Interviewer: The target is a bacterial Ada DNA repair metal-binding domain-containing protein.

Target sequence: MPLQNRVTPDGVLIADPARGLLMGNRGILHDDTRRLGAALWRHTNWVACRLAFKDRRRPVMAPGRYTELFFLDEAVAFAAGHRPCAECRRDDYRRFTAAFREGTGLRPDNAAALDRVLHAARVVPRRRMQRTHEARLADLPDGVFLRRAPEGPPLLLTAGRLHPYAPAGYGAALPAPREDGLVTVLTPAPVVAALAAGYRPLLHPSLGAAGG

Starting minibinder: NYLFFATKKDLEEFLEALFEAFGGDEKEFEKFLDGFFDFSSKKLSKSDIKFFKSYLKKLKKFKKN

In silico complex, binder last:
């Protein structure tokens, strides 16, 4: 049975054999039998790291160690509230922070200050829920995850098309709708601003020729 | 526009969550805002900053009641 440590764009932890492109953690979320407890995080330094950076031979979800979280790609990691790791992805981290400052107009002094702003935008503190927000589809940049209906799949916006998320990769592209109404955005609003300022996230190759 | 939010409601919820992230400590939160305002005035309009400060005052009064 696959471990329950794959993260969806909604921030939900699911069991799936696919690992995706990136890894992170939010602290120790599992017990000695690799079962998740009730906590959704144990710290607020939520990073997205390269898979091989930490320990390629260490057992996943080992007792007393971080719960490794896997993301299909960076757009999923962003939607779940993670950001580039400043150690293994230093160039991406610098590009992300520059785009963050450009897009939001905020200038956090260090990674901890950045994470504090991101945390306010990614969780509902009293509800143990991932925060969403509303926006017009026409105003959203590439790389954003959104929903058009509560019961529908998370959709990645890229190259003017919507791609349904699945743990192993994206589904067939759909054209972006021409609606004037609001959609529910899963990607935290300050990260949307960074994407609008030109940060280009690492996207899973399942997007194919249209994955631009 | 309400900073980087499309709606006022989402901005207000964000500001409340940010204030709570400082433990409701007004002095520490104001120091954080002062750093942002000093450097980010090029990116934020005067009306955005005025709205932000006004909303924080409302939030403080509401939590006291």
């Amino acid at each position: 049975m696959p471990l329950q440590n794959r993260v969806t764009p909604d921030g939900v932890l699911i069991a799936d054999p696919a690992r995706g492109l990136l890894m992170g953690n939010r602290g120790i979320l599992h017990d000695d039998t690799r079962r998740l407890g009730a906590a959704l995080w144990r710290h607020t330094n939520w990073v997205a790291c390269r898979l091989a950076f930490k320990d390629r031979r260490r057992p996943v979800m080992a007792p007393g160690r971080y719960t490794e979280l896997f993301f299909l790609d960076e757009a999923v990691a962003f939607a779940a509230g993670h950001r580039p790791c400043a150690e293994c992805r230093r160039d991406d981290y610098r590009r992300f922070t520059a785009a963050f400052r450009e897009g939001t107009g905020l200038r956090p002094d260090n990674a901890a200050a950045l994470d504090r702003v991101l945390h306010a935008a990614r969780v509902v503190p009293r509800r143990r829920m991932q925060r969403t927000h509303e926006a017009r589809l026409a105003d959203l940049p590439d790389g954003v995850f959104l929903r058009r209906a509560p019961e529908g799949p998370p959709l990645l916006l890229t190259a003017g098309r919507l791609h349904p998320y699945a743990p192993a990769g994206y589904g067939a592209a759909l054209p972006a709708p021409r609606e004037d109404g609001l959609v529910t955005v899963l990607t935290p609003a300050p990260v949307v601003a960074a994407l609008a300022a030109g940060y280009r996230p690492l996207l899973h190759p399942s997007l194919g020729a249209a994955g631009g | 526009n309400y900073l980087f939010f499309a709606t006022k409601k989402d901005l207000e919820e964000f500001l409340e969550a940010l204030f709570e992230a400082f433990g409701g400590d007004e002095k520490e939160f104001e120091k954080f805002l002062d750093g942002f305002f000093d450097f980010s005035s090029k990116k934020l309009s005067k009306s955005d900053i005025k709205f932000f400060k006004s909303y924080l005052k409302k939030l403080k009064k509401f939590k006291k009641n």

Designer: All the structures and binding effects we discuss are computed predictions rather than laboratory measurements.

Interviewer: In the binder's first helix, F14 rests against target V117, A120 and A121, and A21 against target R116. Could F14I+A21W boost affinity?

Designer: No, it is predicted to reduce binding sharply. No reliable bound structure emerges, and the effects of the two substitutions can't be separated. The starting design remains our template, the best design so far.

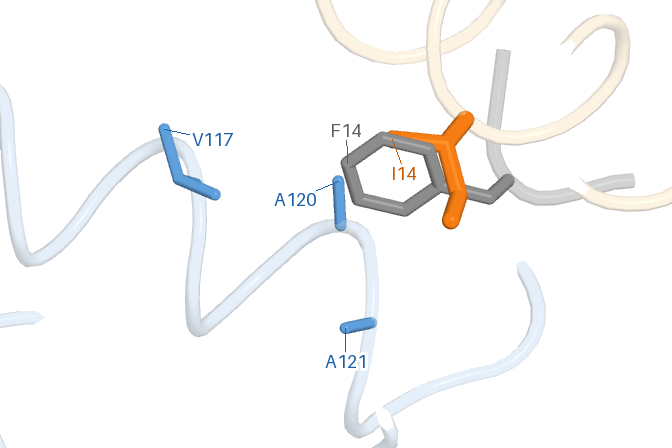
F14I beside target V117, A120 and A121, with the old side chain gray, the new one orange and target residues blue. Here and below, any dashes link polar atoms that lie close in one sampled model; only those that persist from model to model count as bonds in the text.

Interviewer: Binder D10 touches target H133 and hydrogen-bonds to the backbone of E134, while binder F39 has no steady contact. Is D10L+F39I a help, a hindrance or neither?

Designer: A predicted hindrance, leaving the binder's placement uncertain. Leucine's side chain cannot form hydrogen bonds, which may contribute.

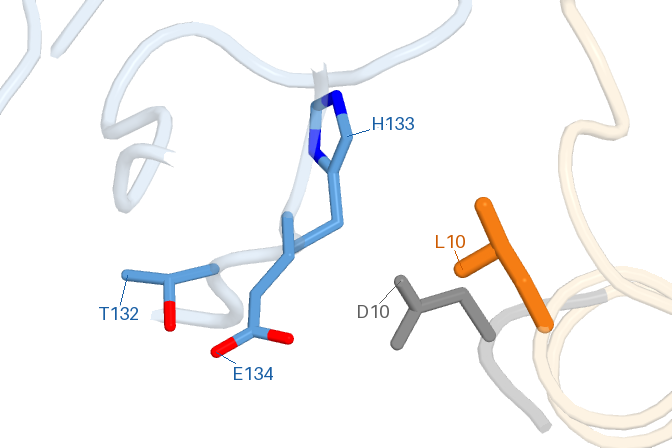
D10L with target T132, H133 and E134.

Interviewer: What's the likely effect of D10L+L44R? It replaces the same aspartate, plus a binder loop leucine that grazes target T104 and G105.

Designer: An expected loss in binding, with no dependable pose. Suspicion falls on the shared D10L, although neither variant isolates it.

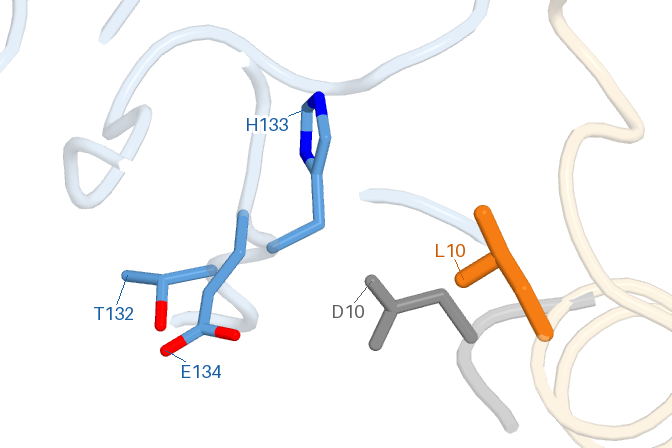
D10L near target residues T132 to E134.

Interviewer: Binder A6 touches target A135, and F36, in the binder's second helix, lies against target L106, R107, P108 and V117. Could A6S+F36D strengthen binding?

Designer: No, modelled binding weakens and the complex is unresolved. Putting a short, charged aspartate against that largely nonpolar patch is plausibly costly.

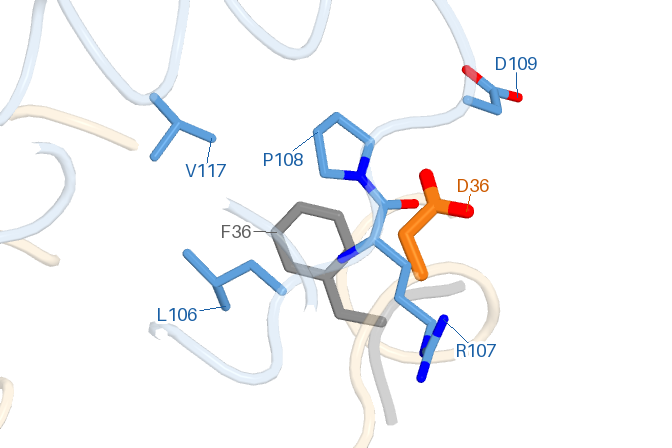
F36D with target L106, R107, P108 and V117.

Interviewer: What's your verdict on F4L+E13D+L18W+F36Y? Besides F36, it changes binder F4, which sits against target T104, L106, A189 and P190; binder E13, salt-bridged to target R131; and binder L18, which meets target A120.

Designer: A major hindrance, by prediction. With four substitutions and no trustworthy pose, I can't assign the blame.

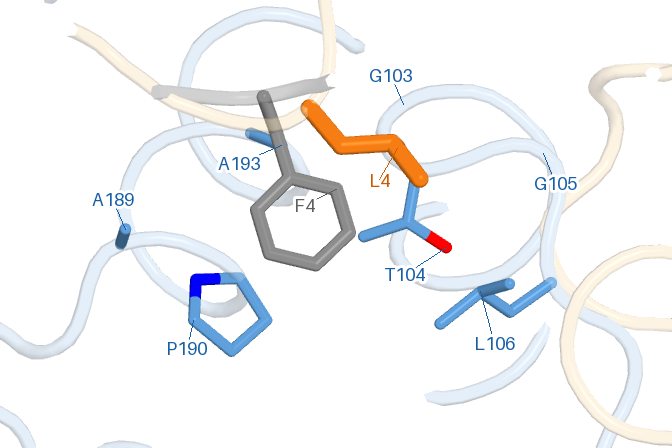
F4L overlaid on the template's pose, near target T104, L106, A189 and P190.

Interviewer: What should we expect from F14I+L44H? It alters the binder's ring on target V117, A120 and A121, and its light touch on target T104 and G105.

Designer: A large predicted loss, with no settled placement. F14I is again involved, hinting that isoleucine can't replace that ring.

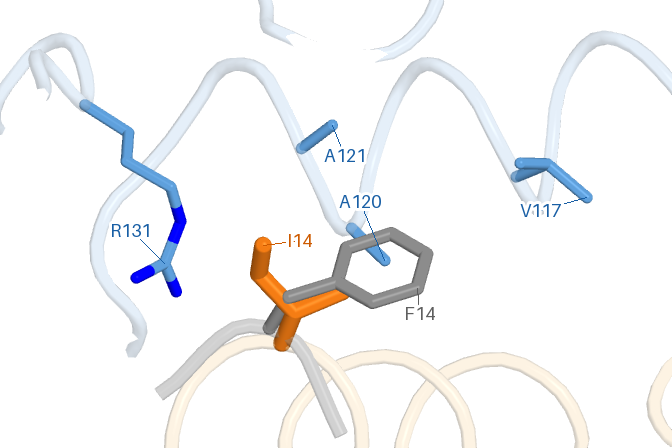
F14I with target V117, A120, A121 and R131.

Interviewer: Could E13D+F36D improve affinity? These binder positions supply the salt bridge to target R131 and the packing around target P108.

Designer: No, computed binding drops, and the new contacts are uncertain. Aspartate may be too short at 13, too polar at 36, or both.

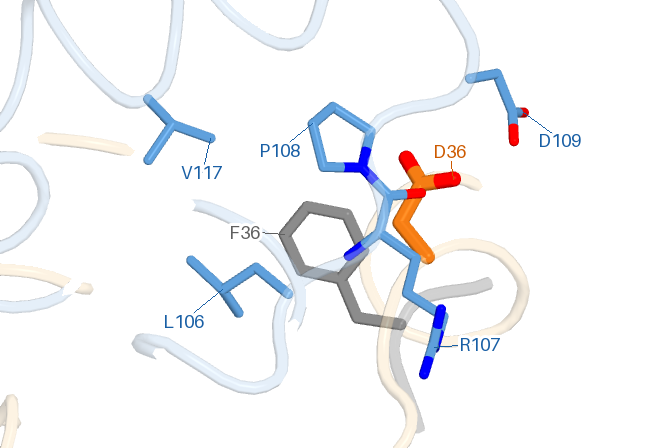
F36D beside target residues L106 to D109 and V117.

Interviewer: Does F4V+T7W+E20W+L44Q help or hinder? Binder F4 and L44 both meet target T104, binder T7 skims target E134 and L182, and binder E20 forms a salt bridge with target R126.

Designer: It hinders in the prediction, and no clear pose forms. Losing the F4 ring or the salt bridge could matter, as could adding bulky tryptophans.

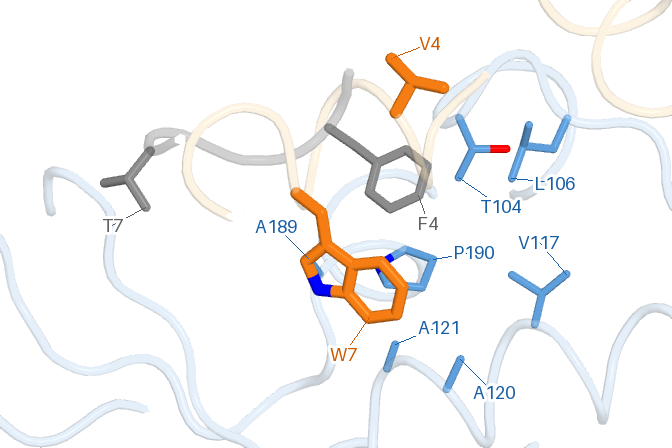
F4V+T7W overlaid on the template's pose, with target T104, L106, V117, A120, A189 and P190.

Interviewer: What's the likely effect of F4S+F22S? Binder F4 covers the target patch around P190, and binder F22 leans on target R116.

Designer: A steep fall in predicted binding, without a credible complex. Two small, polar serines probably can't bury the surface those rings cover.

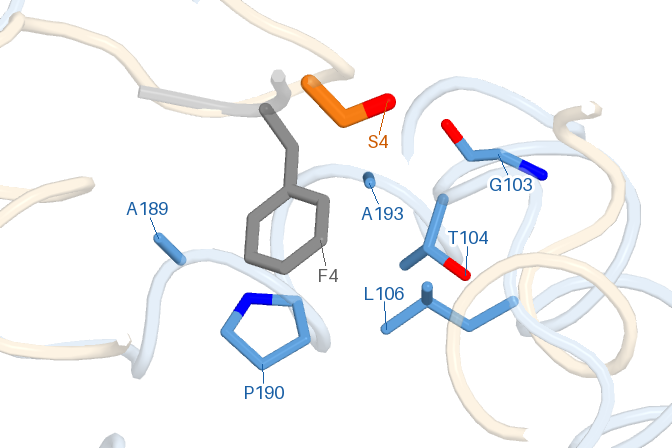
F4S overlaid on the template's pose, near target T104, L106, A189 and P190.

Interviewer: Could F4S+D10A+E13Y+F32Y boost binding? The first three change binder residues touching target P190, H133 and R131, respectively, while binder F32 only brushes target A113 and V117.

Designer: No, predicted binding is far weaker and the pose is undetermined. The variant gives up a ring at 4 and two acidic side chains together, so no single cause stands out.

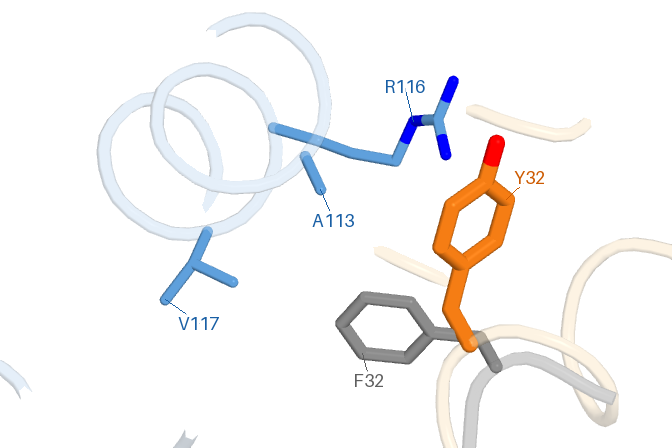
F32Y overlaid on the template's pose, with target A113, R116 and V117.

Interviewer: Your verdict on F14V alone, where the binder faces target V117, A120 and A121?

Designer: A severe hindrance to modelled binding, with no reliable placement. Here position 14 is isolated. The target's small alanines probably leave room that a broad ring fills and a short, branched side chain cannot, which also fits both F14I variants.

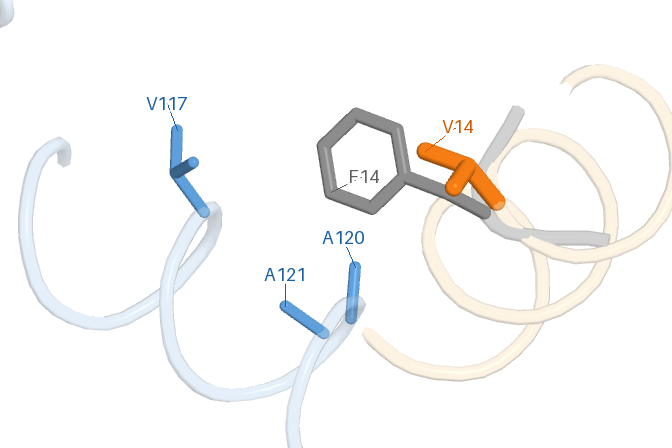
F14V facing target V117, A120 and A121.

Interviewer: What does F36Y do by itself, given that the binder's phenylalanine contacts target L106, R107, P108 and V117?

Designer: It brings a predicted gain and becomes the template. Y36 nestles against target R107, P108 and A113, and its backbone hydrogen-bonds to that of R107. Since that bond doesn't use the added hydroxyl, the benefit may come from how the residue settles.

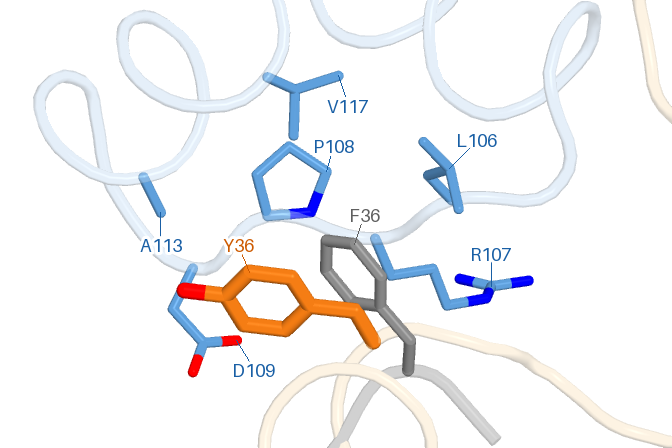
F36Y among target L106, R107, P108, A113 and V117.

Interviewer: Could T7I raise affinity? That binder loop threonine makes only glancing contact with target E134 and L182.

Designer: No, it is expected to lower affinity, and the pose becomes uncertain. Such faint contacts don't explain the loss.

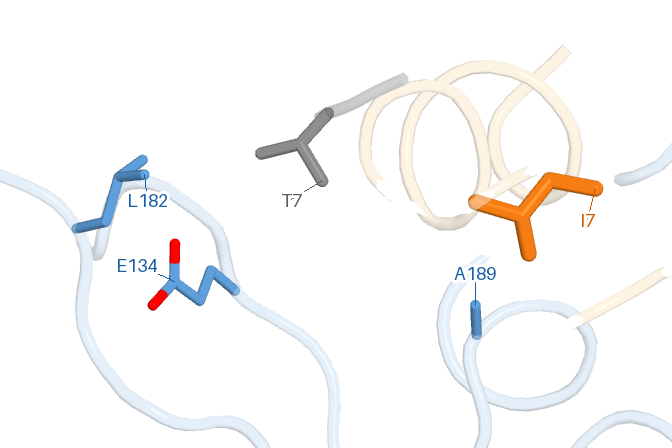
T7I overlaid on the template's pose, near target E134, L182 and A189.

Interviewer: Is A21E+F32I+Y36F+F52L a help, a hindrance or neither? In this template, A21 grazes target R116, F32 rests on target V117, Y36 holds target R107, P108 and A113, and F52, in the third helix, has no steady contact.

Designer: A large predicted help, and it becomes the template. The pose shifts. Binder E21 lies against target R116 and H119, with a backbone hydrogen bond to R116. Binder I32 meets target L106, P108 and V117 and takes over the backbone bond to R107, while the restored F36 sits on target G105 and L106. Binder L52 makes no lasting contact.

Elsewhere, binder N1, F4 and F14 gain contacts with target D139, A193 and L106, respectively, while binder F4, A6 and D10 lose their packing against target L106, A135 and H133. The second helix may fit the target loop better this way, but no single substitution earns the credit.

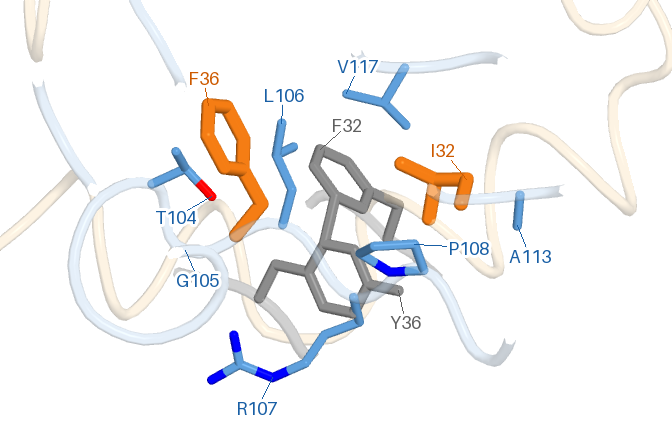
Y36F+F32I with the old binder overlaid on the new pose, near target G105, L106, R107, P108 and V117.

Interviewer: Binder F4 now touches target T104, A189, P190 and A193. What's the likely effect of F4L?

Designer: A loss in computed binding. L4 keeps target T104 and P190 but misses A189 and A193, suggesting that leucine can't span the patch. Binder N1 also loses its hydrogen bond to target D139. Binder F5 and D10 pick up target H133, and D10 bonds to the backbone of target E134, apparently without compensating.

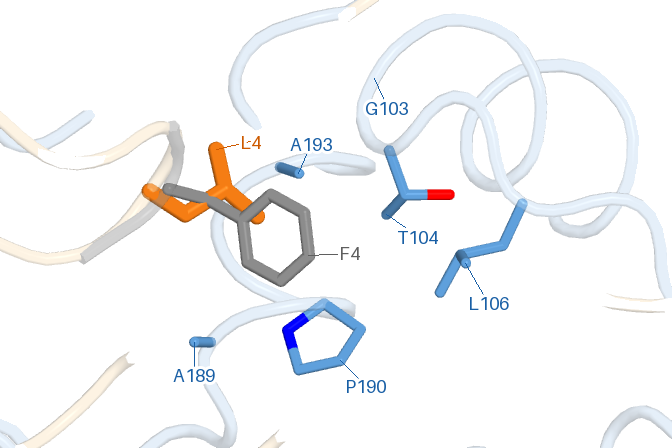
F4L with target T104, A189, P190 and A193.

Interviewer: Could I32Y tighten binding? The binder's isoleucine sits against target L106, P108 and V117, with a backbone bond to R107.

Designer: No, predicted binding falls sharply, and no convincing pose remains. Tyrosine may be too bulky or polar for this spot in the shifted arrangement, even though earlier templates accommodate phenylalanine.

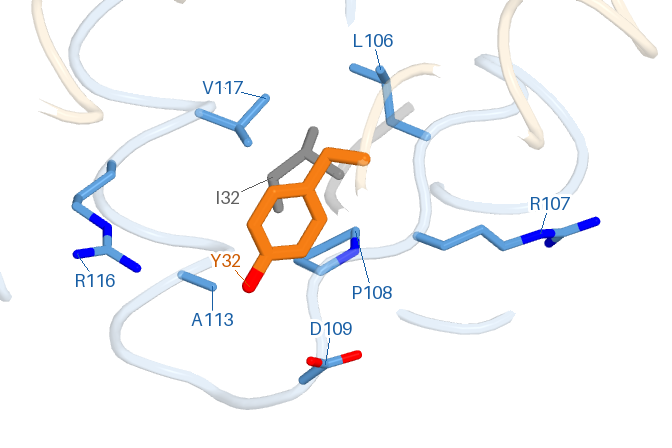
I32Y beside target L106, R107, P108 and V117.

Interviewer: And your verdict on F37L+F62E? These rings, in the binder's second and third helices, have no steady target contact.

Designer: A predicted help, so both are carried forward. Neither new residue engages the target steadily. Binder D10 regains target H133 and the E134 backbone bond, and binder E20 regains its salt bridge to target R126. Meanwhile, binder N1 loses target D139, and binder I32 loses target V117 and the R107 bond. The effect seems indirect, perhaps through how the helices pack together.

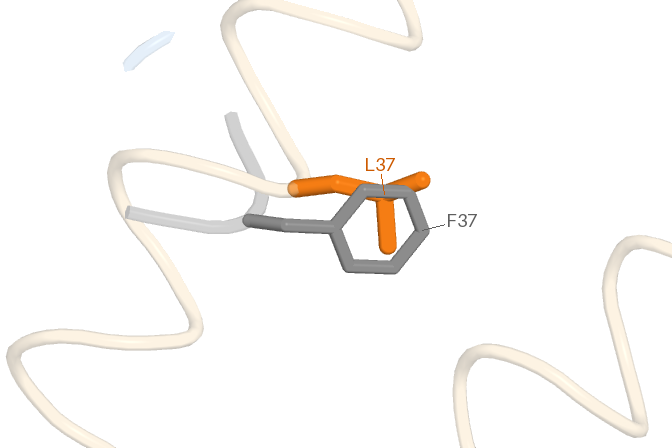
F37L, with no target residue close enough to be drawn.

Interviewer: Which design comes out best overall?

Designer: That one, which differs from the start by A21E+F32I+F37L+F52L+F62E. It is predicted to bind far better, with a confidently modelled interface.

Final sequence: NYLFFATKKDLEEFLEALFEEFGGDEKEFEKILDGFLDFSSKKLSKSDIKFLKSYLKKLKKEKKN

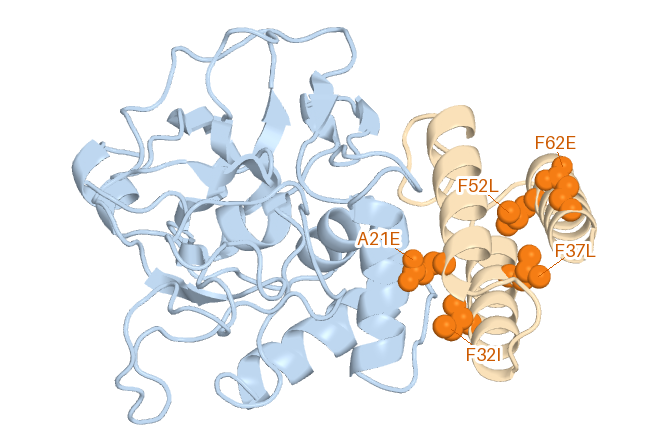
The whole final complex, with the target pale blue, the binder pale orange and side chains that differ from the start as orange spheres.

Interviewer: So what does this target want from a binder?

Designer: The predictions favor phenylalanine at binder position 4, spanning target T104, A189, P190 and A193, and at 14, against target L106, A120 and A121. They also favor nonpolar side chains along the target's G103 to P108 stretch, supplied by binder I32, F36 and F39. Position 36 accepts either ring tried, with tyrosine preferred in the starting design.

Around that core, the best model uses acidic residues. Binder E13, E20 and E26 pair with target R131, R126 and R116, respectively, binder D10 meets target H133 and E134, and binder E21 meets target R116 and H119. None of these is tested alone.

The predictions argue most directly against smaller side chains at binder positions 4 and 14, tyrosine at 32 and isoleucine at 7. Aspartate at 36 and the removal of D10 also look unfavorable, though that evidence comes only from combined substitutions.